# Antibody Fv variants against a barstar domain-containing protein

The target was a barstar (barnase inhibitor) domain-containing protein from Streptosporangiaceae.

Target sequence: MSRGTVEEVSARDVASRIGAATPHRLDGTRMTTSAEAMDAIVEALEPPGDGFRHNLDAFYDVLTDLSWLPPGEHLLVWSDPSALWSEDRSAYDAIRVVLAEAVADGSSGESFLSVLIMTD

Starting Fv, with heavy chain (HC) and light chain (LC) each numbered sequentially: VH: EVQLVESGGGLVQPDGSLRLSCAVSGYSDFDDSVWNWIRQTPGKGLEWVASVRRSGTTHYNPSVKGRITISRDGSKNTFYLQMNSLRAEDTAVYYCAKRSLDYSLLPFDVWGQGTLVTVSS VL: DIQLTQSPSSLSASVGDRVTITCRASKSSPDLIDLLLNWYQQKPGRAPKLLIYAASNLQSGVPSRFSGSGSGTHFTLTISSLQPEDFATYYCQQGSIKTYTFGQGTKVEIK

Modelled complex:
Amino acid sequence: MSRGTVEEVSARDVASRIGAATPHRLDGTRMTTSAEAMDAIVEALEPPGDGFRHNLDAFYDVLTDLSWLPPGEHLLVWSDPSALWSEDRSAYDAIRVVLAEAVADGSSGESFLSVLIMTD
Amino acid sequence: EVQLVESGGGLVQPDGSLRLSCAVSGYSDFDDSVWNWIRQTPGKGLEWVASVRRSGTTHYNPSVKGRITISRDGSKNTFYLQMNSLRAEDTAVYYCAKRSLDYSLLPFDVWGQGTLVTVSS
Amino acid sequence: DIQLTQSPSSLSASVGDRVTITCRASKSSPDLIDLLLNWYQQKPGRAPKLLIYAASNLQSGVPSRFSGSGSGTHFTLTISSLQPEDFATYYCQQGSIKTYTFGQGTKVEIK
Repeated sequence: MSRGTVEEVSARDVASRIGAATPHRLDGTRMTTSAEAMDAIVEALEPPGDGFRHNLDAFYDVLTDLSWLPPGEHLLVWSDPSALWSEDRSAYDAIRVVLAEAVADGSSGESFLSVLIMTD
Repeated sequence: EVQLVESGGGLVQPDGSLRLSCAVSGYSDFDDSVWNWIRQTPGKGLEWVASVRRSGTTHYNPSVKGRITISRDGSKNTFYLQMNSLRAEDTAVYYCAKRSLDYSLLPFDVWGQGTLVTVSS
Repeated sequence: DIQLTQSPSSLSASVGDRVTITCRASKSSPDLIDLLLNWYQQKPGRAPKLLIYAASNLQSGVPSRFSGSGSGTHFTLTISSLQPEDFATYYCQQGSIKTYTFGQGTKVEIK
């Protein structure tokens, strides 16, 4: 049904999972608040212009647009997710919910989002 | 202080139409918010009906899709629920509500007082 | 997709009683994630009022006798010492970015 996926992967499996997809890497050690996490994710996708990045609706809109990105799979590769999870569990849960729903809803164009959560 | 006030409820015949309004005051970020309609009946309790996001994108409970349209007008700080082809099961108190924009919360943090819609012949 | 079932549907209690209400989800959110579960209080003729957000966080202005706990598919609302103003109906609610589900409600009545 959905083109994209949300997956948990180990470091050794990341390269094979990326394949022909375009990776967008996140350094989870710098993502210790909801605002930092949303900013890091949005920045990794390099949308044009500016805007509000600190609320879940602006965040969802970026994740389901992707019209500025080349066709194909775009992978958010989230290393060290435990930083957010341990510092603000509610923020982690909310961001994971929005990521999952955005991936499931997809975009209208030829670019689409997947998320890889690093286990190690 | 944010306040939401519903209007437009009343008695309507089956297959009729009605438009509800929710006027928002005390809030400067109307265009950046997510606005909702939630209805309540004695038999089904609270049921989310529709939402409209700042982009103009709308979402609907499947139970009402195709008959009900949510819309908003930022110039009037007001959003609306257009209800068509009304049925007995649409009889309810209709609340408008603001969904929280907080990154760690998705609750309905401000509610209106409710307006009654009665569908009967 | 997710159905929320509250237990009990109604209860009778006296002022001073400890009251516990449960909310169970038909499943956790798709694939991995804890629910963003919220609790509301509603008095007759009034709009619902937010009490607890994200399972355990007390909304501003809500008395400390209210608390929430739980994760996954099982959540509880506790009133440690029931007061006269607490006789009401309580609803749990699961939020998402798009769709929202409420429990059927739990009516707390005076014994």

All structures and binding effects are model predictions, and experiments might show otherwise.

## The light-chain loops and CDR-H1

The first variant combined HC D to N at position 32 with LC S to D at position 96, and predicted binding was greatly reduced. HC D32 had made no stable contact, whereas LC S96 had hydrogen-bonded to target E101. An aspartate there might repel the glutamate, but the variant could not be placed reliably.

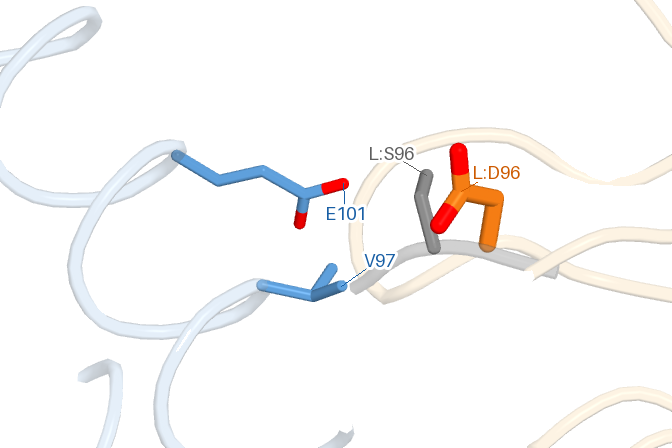
LC S to D at position 96 beside target V97 and E101, with the old side chain gray, the new one orange and target residues blue. These views use one predicted model apiece and draw its polar contacts as dashes; only those that persist from model to model count as bonds in the text.

Mutating LC L to Y at position 32 improved predicted binding. The leucine had no consistent partner, while the tyrosine lay against target V97, plausibly covering more nonpolar surface. This variant became the template.

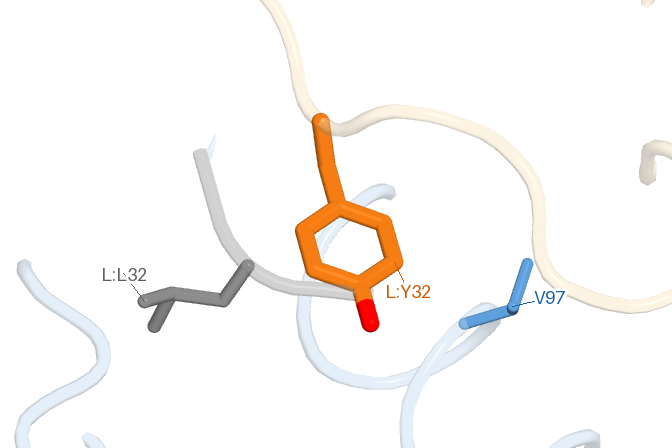
LC L to Y at position 32 near target V97, with the old binder superposed on the new pose.

Pairing HC D to S at position 32 with LC L to K at position 36 proved inferior by the score. In the template, HC D32 formed a salt bridge with target R53, and LC L36 rested on target D93, A94 and V97. Removing that charge pair or putting lysine on a partly nonpolar patch could each be costly, although the new pose was uncertain.

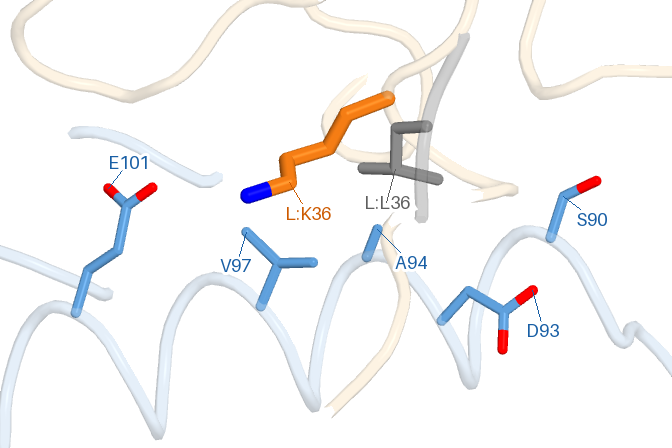
LC L to K at position 36, overlaid on the earlier pose, near target D93, A94 and V97.

With HC L to F at position 105 and LC D to Q at position 34, predicted binding was improved. HC L105 had only grazed target L56, whereas the phenylalanine settled against target S90 and A94, whose small side chains may leave room for a ring. LC Q34 reached target R96, where the aspartate had lacked a steady contact. Either could have helped, and both entered the template.

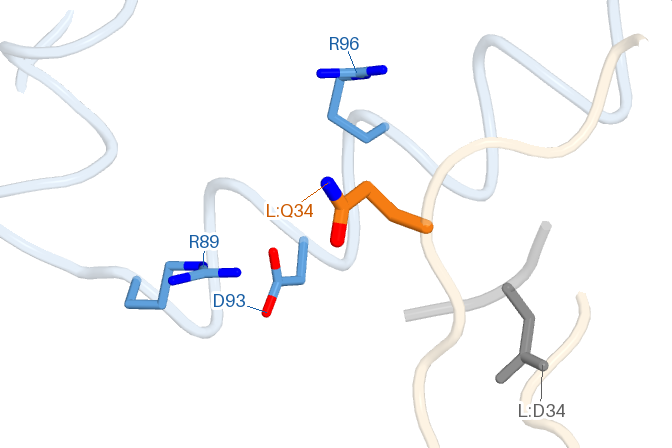
LC D to Q at position 34 near target R89, D93 and R96, with the old binder superposed on the new pose.

## CDR-H3 and neighboring loops

Changing HC Y to P at position 103 reduced predicted binding. The tyrosine had leaned on target S34, M38 and H54, which proline only brushed. Looser packing or a constrained loop backbone may have been responsible.

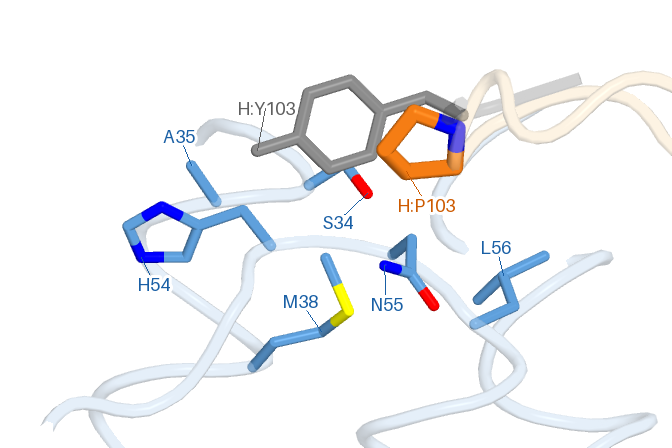
HC Y to P at position 103 near target S34, M38 and H54.

A variant carrying HC L to G at position 101 and HC D to Q at position 102 was inferior by the score. HC L101 had covered target N55 and D57; glycine instead made a backbone hydrogen bond with target L56. HC Q102 pressed more closely on target N55 than the aspartate had. These gains apparently did not offset the missing leucine side chain and a lost salt bridge between HC R53 and target D61.

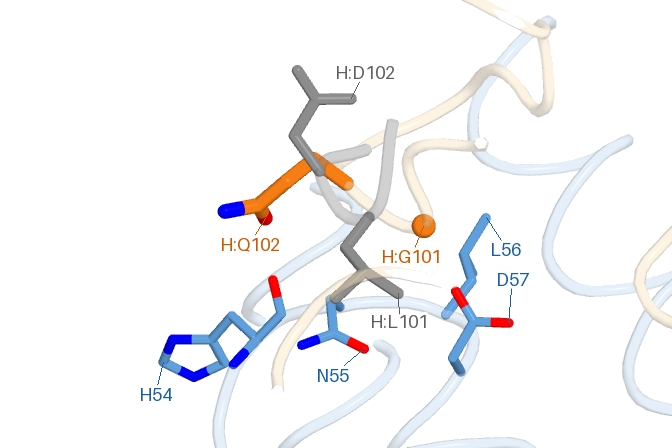
HC L to G at position 101 and D to Q at position 102 near target N55, L56 and D57.

For LC G to L at position 95, predicted binding was reduced. Both residues merely skimmed target V97, so the added bulk brought no useful packing. HC L101 and LC Q34 lost contacts while others formed, leaving the cause unclear.

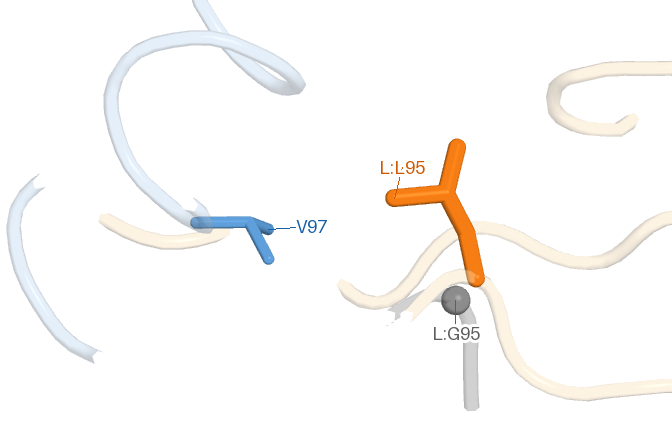
LC G to L at position 95 near target V97.

Together, HC S to Y at position 33 and HC D to E at position 102 gave a variant inferior by the score. HC position 33 had no stable partner with either residue, and the glutamate lost the aspartate's faint contact with target N55 and L56. Such small differences did not clearly explain the result.

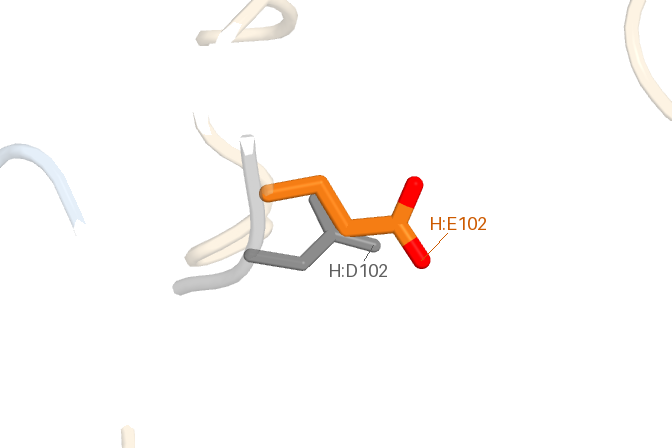
HC D to E at position 102, with no target residue close enough to be drawn.

The single mutation HC R to H at position 99 sharply reduced predicted binding. The arginine had formed a salt bridge with target D57, which the shorter, mostly neutral histidine would be unlikely to preserve. No dependable pose emerged, but the result suggested that this charge pair was important.

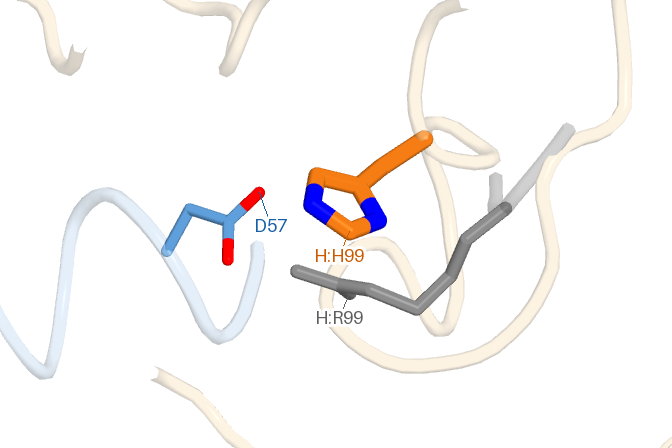
HC R to H at position 99 near target D57.

Combining HC Y to L at position 103 with LC L to N at position 36 was far inferior by the score. The replaced residues had contacted separate patches: target S34, M38 and H54 for the tyrosine, and target D93 and A94 for the leucine. Polar asparagine may suit the latter poorly, but the pose was unreliable and the two effects were inseparable.

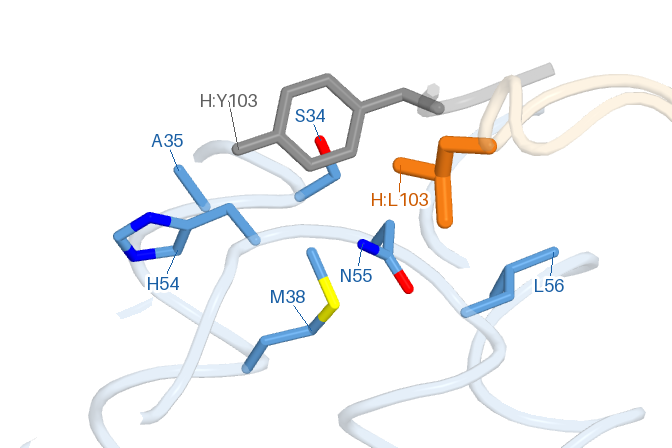
HC Y to L at position 103 near target S34, M38 and H54.

## CDR-L3 and the target surface around Y60

When LC I was changed to D at position 97, predicted binding was strongly reduced. The isoleucine had nestled among target L56, D57, Y60 and V98, with its backbone hydrogen-bonded to target E101. Aspartate would bring negative charge into a hydrophobic site flanked by acids, a likely penalty, though the variant's placement remained doubtful.

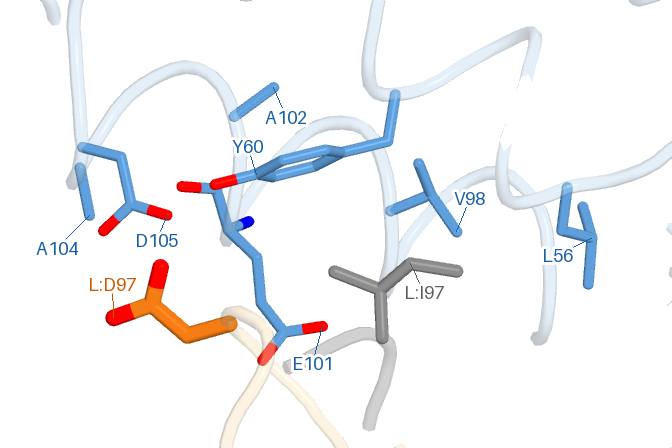
LC I to D at position 97, overlaid on the earlier pose, near target L56, Y60, V98 and E101.

Introducing LC D to Y at position 31 alongside LC K to W at position 98 left the variant markedly inferior by the score. The tyrosine met target A100 and A104, where the aspartate had only grazed target V6. The tryptophan lay on target Y60 but gave up the lysine's salt bridge to target D105, and HC R53 lost its bridge to target D57. The added aromatic packing seemed a poor exchange for these charge pairs.

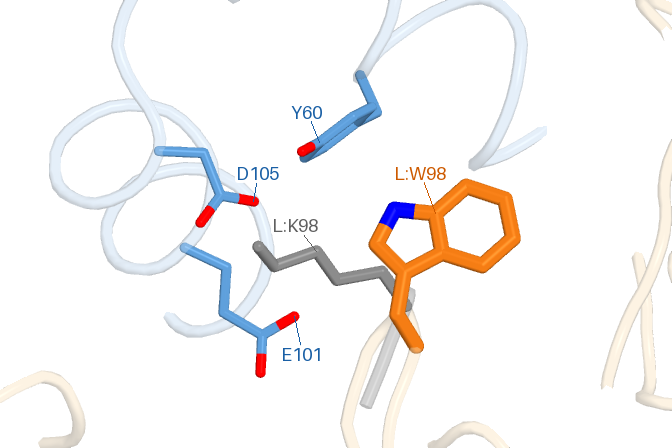
LC K to W at position 98 near target Y60, E101 and D105.

## CDR-H3 together with CDR-L1

Predicted binding was reduced by HC Y to M at position 103 with LC L to F at position 36. Methionine kept the contacts with target M38 and H54 but not S34, and phenylalanine traded target D93 and A94 for V97. HC F105 also left target S90, hinting that the bulkier LC residue disturbed nearby packing.

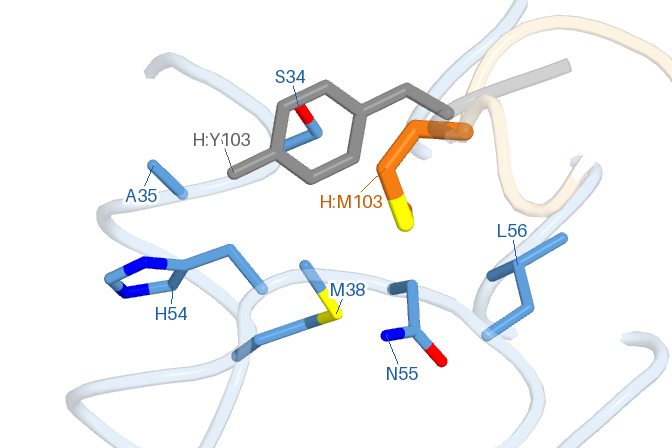
HC Y to M at position 103 near target S34, M38 and H54.

The variant with HC L to Y at position 101 and LC L to Y at position 36 was inferior by the score. HC Y101 retained target N55 but lost D57, while LC Y36 gave up target D93 and A94 without finding another partner. The rings appeared to fit less well than the leucines, though neither was tested alone.

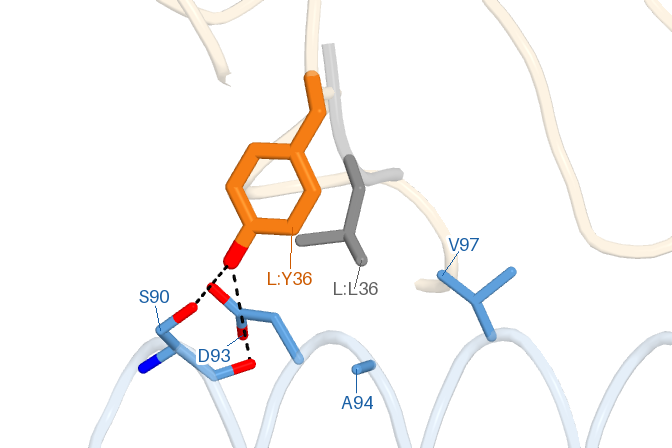
LC L to Y at position 36 near target S90, D93, A94 and V97.

Mutating HC D to Q at position 102 and HC Y to V at position 103 left predicted binding essentially unchanged. The glutamine lost the aspartate's marginal contacts, while valine still met target S34 and M38, though not H54. An aromatic ring therefore seemed dispensable here, at least in this pairing. The template was kept.

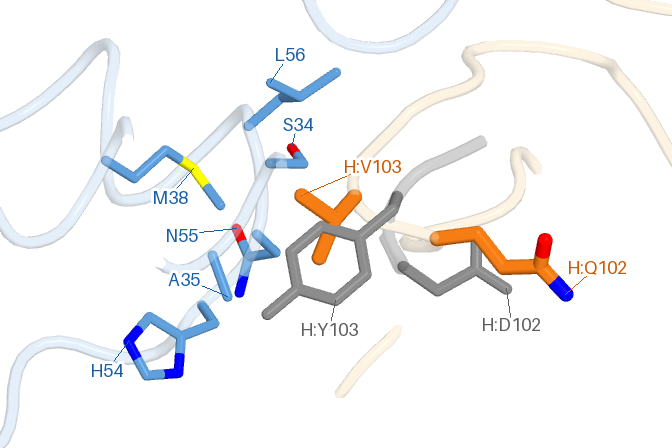
HC D to Q at position 102 and Y to V at position 103 near target S34, M38 and H54.

HC L to F at position 106, together with LC I to Q at position 33, improved predicted binding. Phenylalanine contacted target L56 as leucine had, perhaps covering it more fully, and neither residue at LC position 33 had a stable partner. The pose also shifted: HC D32 regained its salt bridge to target R53, and LC Q34 moved from target R96 to D93. The gain could not be assigned to one mutation, and both were retained.

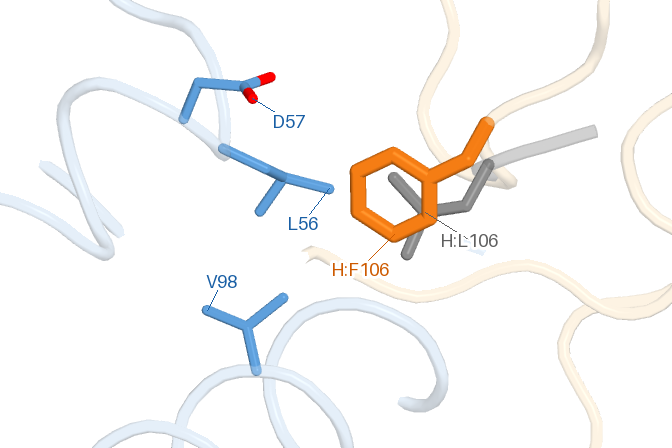
HC L to F at position 106 near target L56, D57 and V98.

## The interface as a whole

The best design carried HC F105 and F106 and LC Y32, Q33 and Q34. It was far superior to the start by the score, with a confidently modelled interface.

Final sequence: VH: EVQLVESGGGLVQPDGSLRLSCAVSGYSDFDDSVWNWIRQTPGKGLEWVASVRRSGTTHYNPSVKGRITISRDGSKNTFYLQMNSLRAEDTAVYYCAKRSLDYSFFPFDVWGQGTLVTVSS VL: DIQLTQSPSSLSASVGDRVTITCRASKSSPDYQQLLLNWYQQKPGRAPKLLIYAASNLQSGVPSRFSGSGSGTHFTLTISSLQPEDFATYYCQQGSIKTYTFGQGTKVEIK

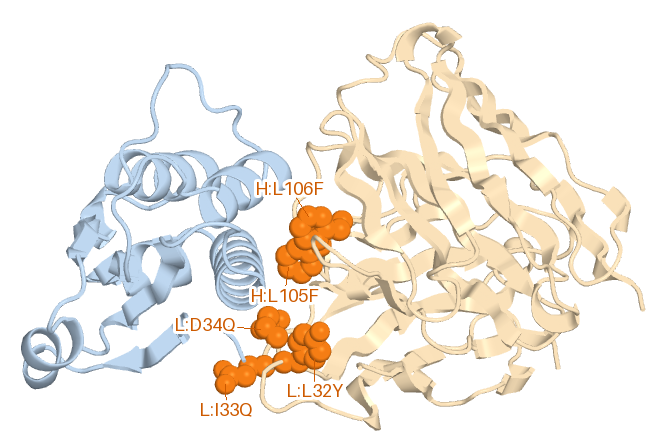
The final complex, with the target pale blue, the binder pale orange and side chains differing from the start as orange spheres.

The predictions favored positive charges facing the target's acids: HC R99 at D57, HC R53 at D57 and D61, and LC K98 at D105. Target E101 took hydrogen bonds from LC S96 and the LC I97 backbone, while HC D32 complemented target R53.

They also favored hydrophobic side chains of suitable size: LC I97 against target Y60 and V98, HC F106 on target L56, and HC F105 over target S90 and A94. Leucine was preferred at HC position 101, over target N55 and D57, and at LC position 36, over target D93, A94 and V97, although both positions were only mutated in pairs.

Changes to avoid, by these predictions, were acidic residues near target E101, loss of the salt bridges to target D57 or D105, proline at HC position 103, and added bulk that gained no packing, as at LC position 95.